How can a small helical protein cover a patch of exposed aromatic and aliphatic side chains while also accommodating the lysines and arginines along its rim? That is the problem posed by this site on a DUF1064 domain-containing protein from Candidatus Uhrbacteria. Our binder has 65 residues and meets it with two helices. All structures here are computed, and every verdict rests on a predicted interface rather than a measured affinity.

The target: MAQAIEIDQPGDEVDWSGIKLVSTPVGKRPDLSFNEVSYASLGELRVAQLLTKQRIPFVPDVRTSWQPLGGDREFVYVPDFIFVGKAYFWIGDGSLEPIHGLELKQRCSDGQYPKIGLKKITDLLRYRGIRIRLVDEMAARKMAYLPLYSIQ

The starting binder: MSKEERELRQQIEDREDEERDIQQRVRALSKNGSPLSREILPLAERNLREVQREIRALREKLRRQ

Backbone model:
């Protein structure tokens, strides 16, 4: 049973201390509303619609934070979506990745994601064990179903 | 062909692409056999039935054009 050694389920060894699962929206567009929640982009609106359609519980714009060991300041990151419960992302080739949230990003003109956004995702994983999956903004606008599943 | 007809045909094509993707996932999950795959399989199968319903609804709407 190799699974007993591997930490690949959401919630195992995840540190949610001090994090409230409530929305803290900033910079939202009132014309991009769904279920009385406003979103910052068409891609975010679409993802909210798809998550709801697929019955995947979520909270948008949850404030997360961490303080590095030996550091004297707090770093803050607000992922676009945090899931309530266990969620798994299909990464192709028959593999499922446990994840705790999604972040939509649009690639820069050079085809790369902004490096500062990637560092916050990496740091949140490092300090809290919270896994955020990047989703391309333009791809999200075209999807009819996210390759994502929630187990309750 | 009207603008609405072109949009409906594009929507149908997009849904058919997703149907194929979901069918592939269902097949892979069925073959895997792990406890996690067995829990996810019915969710993927529900998504498959739902996209198939959407394709039928879009085709009916196109026929009425």
């Amino acid at each position: 049973m190799a699974q007993a050694i591997e930490i690949d389920q959401p919630g195992d060894e995840v540190d949610w201390s001090g994090i409230k699962l409530v929305s803290t929206p900033v910079g939202k567009r009132p014309d991009l509303s769904f279920n009385e929640v406003s979103y910052a982009s068409l891609g975010e609106l679409r993802v909210a619609q798809l998550l709801t359609k697929q019955r995947i519980p979520f909270v948008p714009d949850v404030r997360t934070s961490w303080q590095p060991l030996g550091g004297d300041r707090e770093f803050v990151y607000v992922p676009d979506f945090i899931f309530v419960g266990k969620a798994y992302f299909w990464i192709g080739d028959g593999s499922l990745e446990p994840i705790h949230g999604l972040e939509l990003k649009q690639r820069c003109s050079d085809g790369q994601y902004p490096k500062i956004g990637l560092k916050k995702i990496t740091d949140l994983l490092r300090y809290r064990g919270i896994r955020i999956r990047l989703v391309d903004e333009m791809a999200a606008r075209k999807m009819a179903y996210l390759p994502l599943y929630s187990i309750q | 062909m009207s603008k609405e007809e072109r949009e409906l045909r594009q929507q149908i094509e997009d849904r058919e692409d997703e149907e194929r993707d979901i069918q592939q996932r269902v097949r892979a999950l069925s073959k895997n056999g792990s406890p996690l795959s067995r829990e996810i399989l019915p969710l993927a199968e529900r998504n498959l039935r739902e996209v198939q319903r959407e394709i039928r609804a879009l085709r009916e709407k196109l026929r009425r054009q």

Each design is made from, and compared with, the best so far, which we call the template.

Is L36F+E39D predicted to weaken binding? In the binder's second helix, Leu36 rests on the target's Tyr88 and Leu96, and Glu39 on its Ile151. Yes, greatly. Phe36 additionally reaches the target's Ile7 and Ile151, while Asp39 only grazes Ile151. The ring may be too bulky, or the aspartate too short.

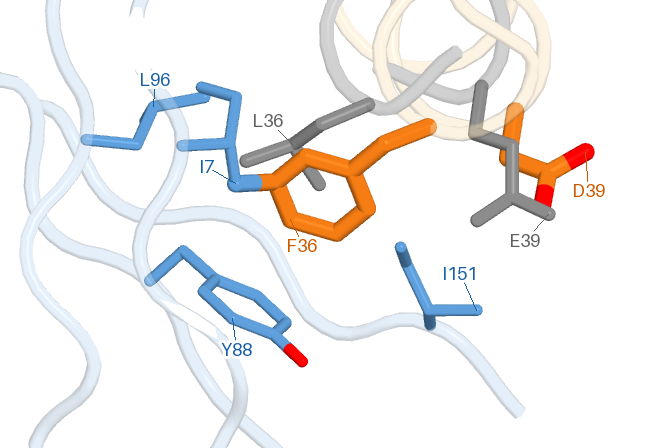
L36F+E39D beside the target's Ile7, Tyr88, Leu96 and Ile151, with old side chains gray, new ones orange and target residues blue. Throughout, dashed lines are the polar contacts of just the one model drawn; the description keeps to bonds found in a majority of the models.

What does I40F+E50Q do to binding? Ile40 nestles among the target's Tyr88, Leu96, Tyr149 and Ile151, and Glu50 forms a salt bridge with its Arg55. It severely impairs predicted binding. The binder cannot be placed reliably, so crowding by the ring and loss of the charge pair remain guesses.

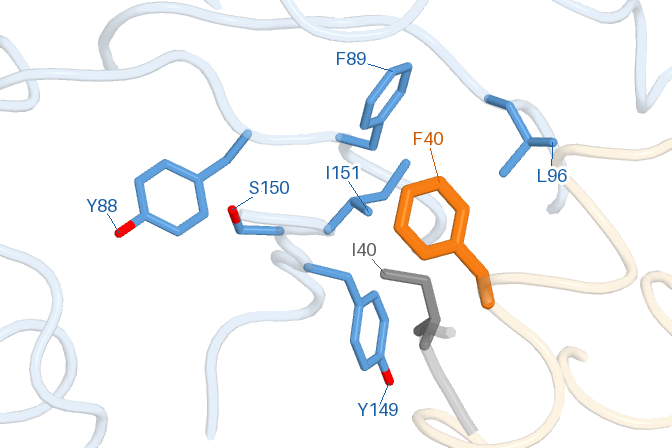
I40F with the target's Tyr88, Leu96, Tyr149 and Ile151.

Is the target predicted to be bound less tightly after R25F+E50D? Besides shortening Glu50, this replaces the first helix's Arg25, which lies against the target's Trp90 and Pro147 and hydrogen-bonds to its Tyr149. Yes, far less tightly, the model predicts. Again no trustworthy complex emerges, though we know phenylalanine cannot supply that hydrogen bond.

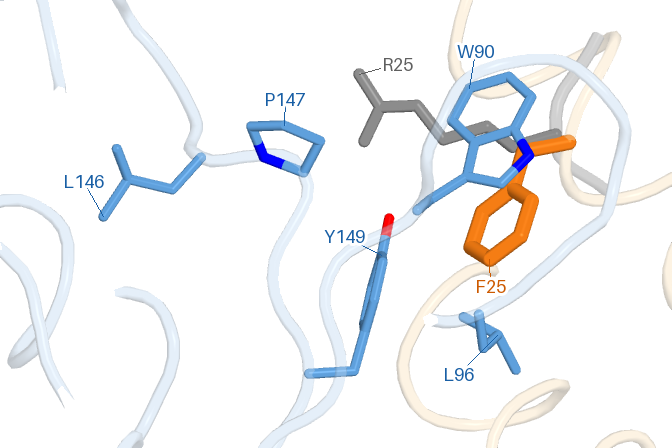
R25F with the target's Trp90, Pro147 and Tyr149.

Does L29M+N47T favour or disfavour binding? Leu29 touches the target's Trp90, and Asn47 its Tyr145. It strongly disfavours predicted binding. Met29 extends to the target's Leu96 and Tyr149, and Thr47 still meets Tyr145. These contacts do not explain the drop, although threonine generally suits helices poorly.

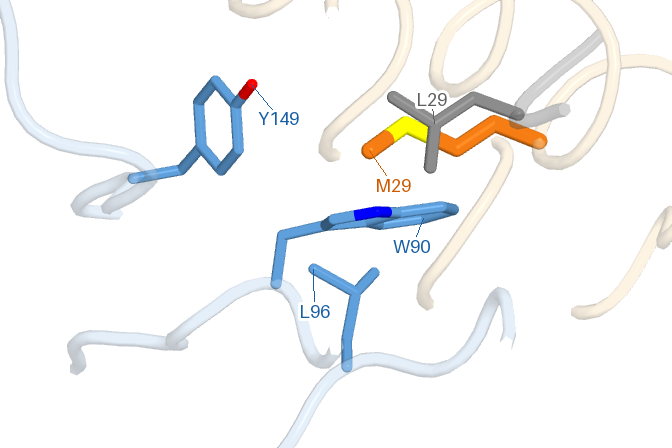
L29M with the target's Trp90, Leu96 and Tyr149.

Briefly, R25V+E54R and binding? Arg25 spans the target's Trp90, Pro147 and Tyr149, while Glu54 pairs with its Lys53 and hydrogen-bonds to its Tyr145. Impaired, in the prediction. Val25 keeps only Trp90, and Arg54 finds no stable partner. Both edits remove polar bonds, and a positive charge near Lys53 is probably unwelcome.

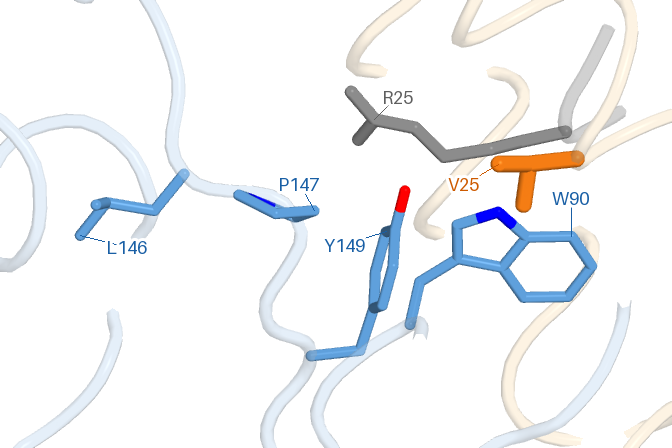
R25V with the target's Trp90, Pro147 and Tyr149.

Does R25I+A44S leave predicted binding unchanged? Both Arg25 and the small Ala44 contact the target's Tyr149. No, predicted binding goes down. Ile25 touches the target's Trp90, Tyr145, Pro147 and Tyr149, and Ser44 takes over hydrogen bonding to Tyr149. However, the binder's Val51 and Glu54 lose interactions with Tyr145, suggesting that local gains disturb the fit farther along.

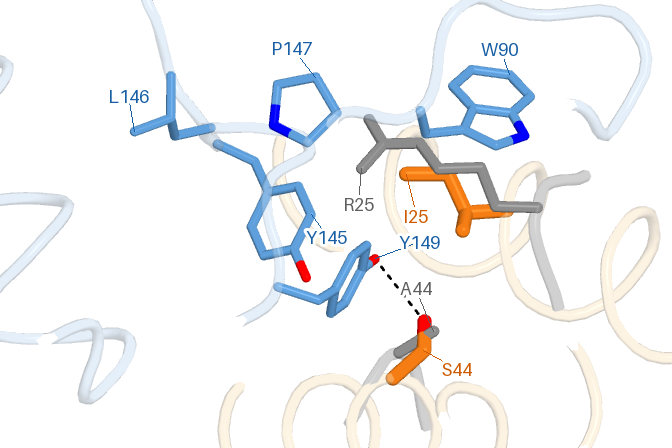
R25I+A44S with the target's Trp90, Tyr145, Pro147 and Tyr149.

Does D14N+N47D weaken modelled binding? Asp14, in the first helix, has no lasting contact, and Asn47, in the second, leans on the target's Tyr145. No, it is predicted to strengthen it, and this design becomes the template. Asn14 hydrogen-bonds to the backbone of the target's Lys142, while Asp47 keeps Tyr145 and bonds to the target's Gln54. The binder's Arg46 and Val51 also gain hydrogen bonds, and its Glu50 now sits without a salt bridge. A better-connected polar rim plausibly explains the gain, but we cannot divide the credit.

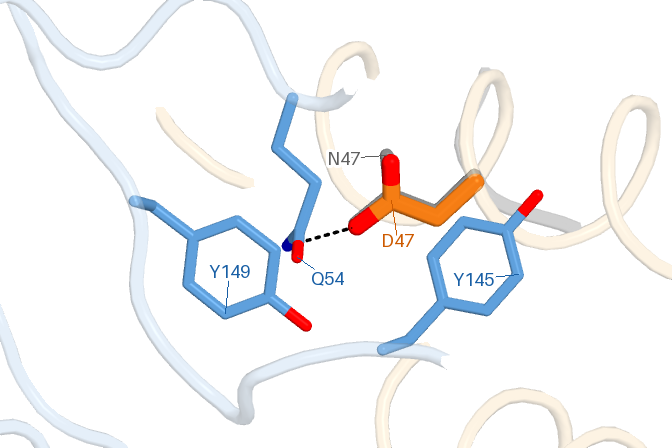
N47D with the target's Gln54, Tyr145 and Tyr149.

What does S30K+E50N do to binding? Ser30 has no regular partner, and Glu50 merely brushes the target's Tyr145. It leaves predicted binding about the same, so the template stays. Lys30 is equally unengaged, and Asn50 settles against Tyr145. This template apparently does not need a charge at position 50.

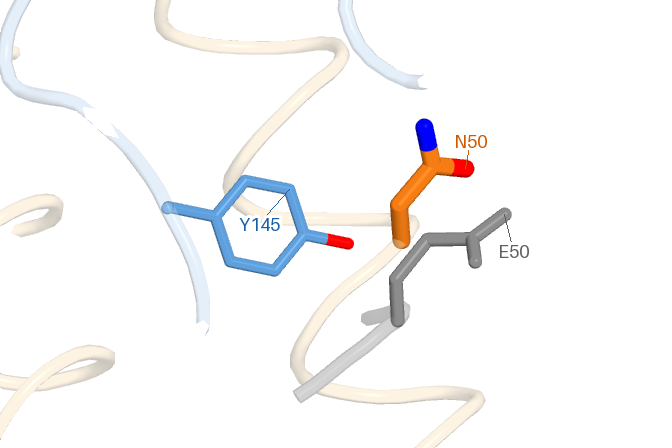
E50N with the target's Tyr145.

Is the target expected to be bound less tightly after Q11E+L29F? Gln11 makes no sustained contact, and Leu29 sits on the target's Trp90. Yes, much less tightly, as computed. Glu11 remains free, while Phe29 adds the target's Leu96 and Tyr149. Distant contacts with the target's Ala144 and Tyr145 disappear, perhaps because the ring shifts the whole binder.

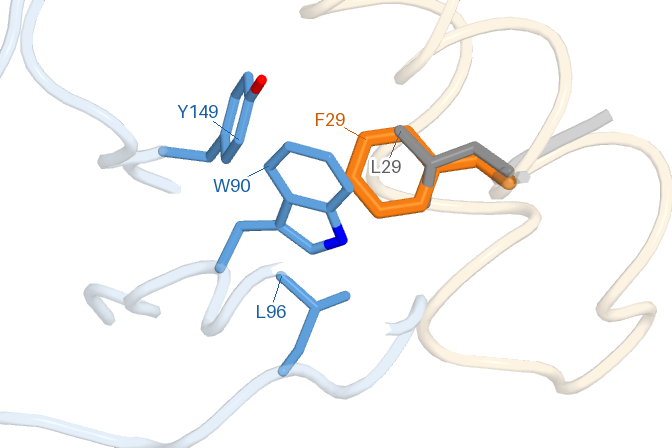
L29F with the target's Trp90, Leu96 and Tyr149.

Does P35E+L36P favour or disfavour binding? Early in the second helix, Pro35 stays clear of the target, while Leu36 covers the target's Tyr88 and Leu96. It heavily disfavours modelled binding. Glu35 gains no partner and Pro36 retains only Tyr88. Moving the proline probably sacrifices hydrophobic cover and may distort the helix.

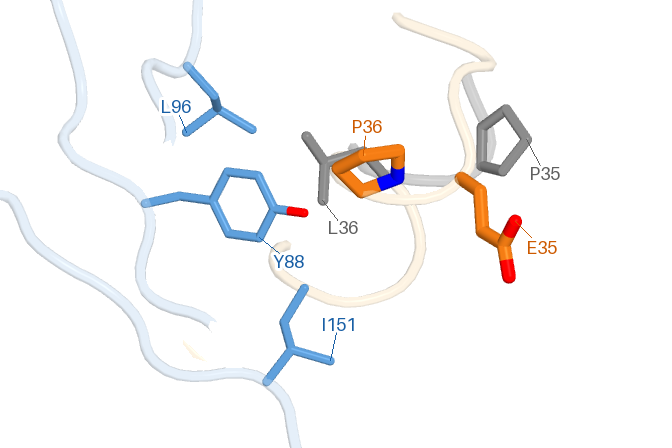
P35E+L36P with the target's Tyr88, Leu96 and Ile151.

Briefly, L29F+N32K and binding? Leu29 contacts the target's Trp90, and Asn32, in the binder's loop, skims the target's Gly94. Predicted binding suffers. Phe29 again spreads onto the target's Leu96 and Tyr149, and Lys32 forms a salt bridge with its Asp8. Two setbacks sharing Phe29 cast suspicion on the ring.

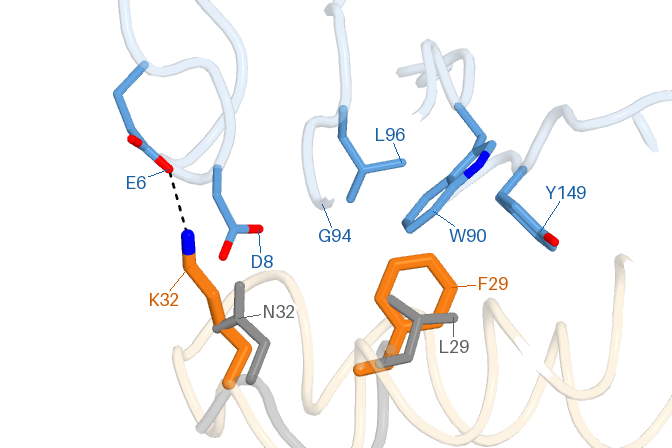
L29F+N32K with the target's Asp8, Trp90, Gly94, Leu96 and Tyr149.

Does N32K+I40V leave modelled binding unchanged? Asn32 just reaches the target's Gly94, and Ile40 sits amid its Tyr88, Leu96, Tyr149 and Ile151. Yes, essentially unchanged in the prediction, and neither edit is kept. Lys32 grazes the target's Gly94 and Ser95, while Val40 gives up only Tyr88. A slightly smaller branched residue seems adequate, and tolerance of Lys32 here further implicates Phe29 in the previous design.

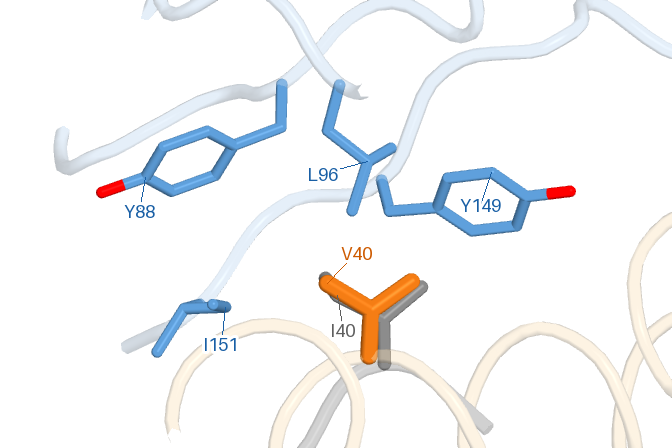
I40V with the target's Tyr88, Leu96, Tyr149 and Ile151.

Is R38K+E50D expected to weaken binding? Arg38 has no steady partner, and Glu50 hardly meets the target's Tyr145. No, predicted binding looks unaffected, and the template stands. Lys38 stays free, while Asp50 contacts Tyr145 and pairs with the target's Arg55, seemingly to little benefit. This hints that R25F drove the earlier R25F+E50D result, though that template was different.

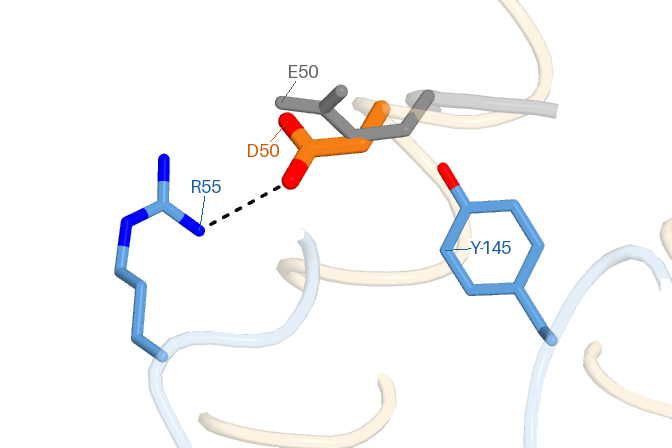
E50D with the target's Arg55 and Tyr145.

What does V51I+E54F do to binding? Val51 and Glu54 both press against and hydrogen-bond to the target's Tyr145, Val51 through its backbone, and Glu54 also pairs with the target's Lys53. It sharply impairs predicted binding. Both new residues merely brush the target's Ala144. The added hydrophobic bulk apparently cannot replace the salt bridge and close fit around Tyr145.

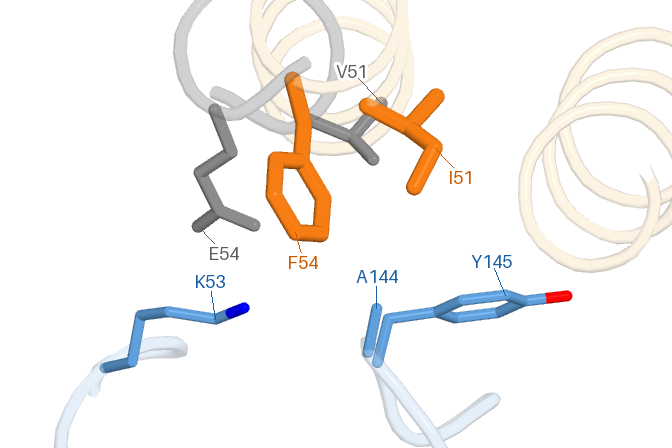
V51I+E54F with the target's Lys53, Ala144 and Tyr145.

Is the target predicted to be bound less tightly after E18A+E50N? Glu18 lies against the target's Ala144 and hydrogen-bonds to its backbone, while Glu50 grazes the target's Tyr145. No, more tightly, the model predicts, and this becomes the template. Ala18 now rests on Tyr145, which Asn50 touches only lightly. Since E50N made little difference alongside S30K, E18A is the likelier contributor, though it is never tested alone. A small, helix-favouring side chain may fit beside the ring better than a carboxylate.

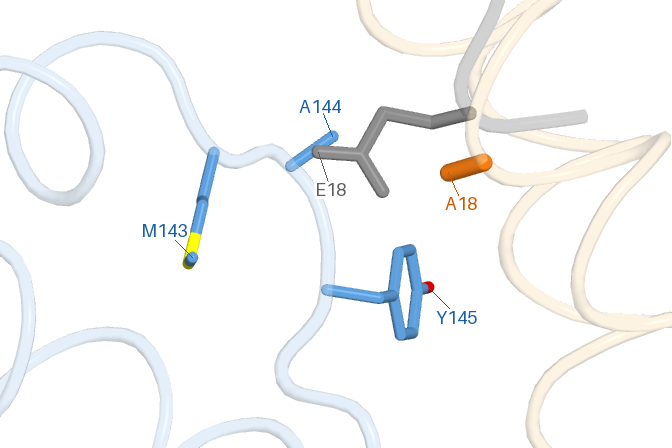
E18A with the target's Met143, Ala144 and Tyr145.

Does A28R+L29Y favour or disfavour binding? Ala28 and Leu29 both rest on the target's Trp90. It disfavours predicted binding. Both replacements keep Trp90, Arg28 adds the target's Gly94 and a hydrogen bond to its Asp93 backbone, and Tyr29 reaches its Leu96. Like the other substitutes for Leu29, tyrosine may overfill the space, although each comes with a second edit.

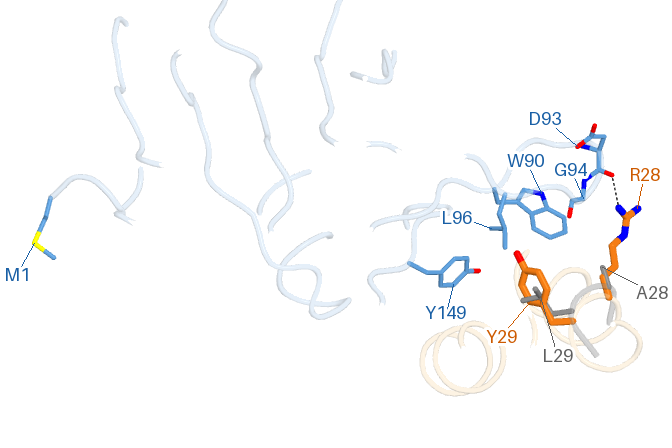
A28R+L29Y with the target's Trp90, Asp93, Gly94 and Leu96.

The best design overall therefore carries D14N+E18A+N47D+E50N. It is predicted to bind far better than the start, with a confidently modelled interface.

Its sequence: MSKEERELRQQIENREDAERDIQQRVRALSKNGSPLSREILPLAERDLRNVQREIRALREKLRRQ

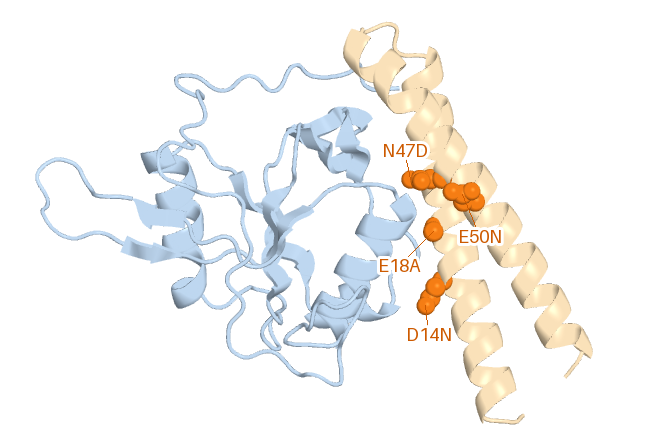
The final complex, with the target pale blue, the binder pale orange and side chains that differ from the start as orange spheres.

So what does this target want? Over its Tyr88, Trp90, Leu96, Tyr149 and Ile151, the predictions favour modest aliphatic side chains: leucine at binder positions 29 and 36, isoleucine or valine at 40, and alanine at 28 and 44. They favour arginine at 25, which offers both packing and a hydrogen bond to Tyr149.

Around the target's Tyr145, they favour the binder's small Ala18 with Ile22 and Val51. Along the rim they favour well-placed polar groups: the binder's Asn14 for the target's Lys142 backbone, Asp47 for its Gln54, and Glu54 for its Lys53 and Tyr145. Binder position 50 appears permissive once Asn14 and Asp47 are present.

With the caution that every edit comes paired, the predictions argue against aromatic rings at binder positions 25, 29, 36, 40 and 54, proline at 36, and a positive charge at 54. On this surface, touching more residues often fails to improve predicted binding.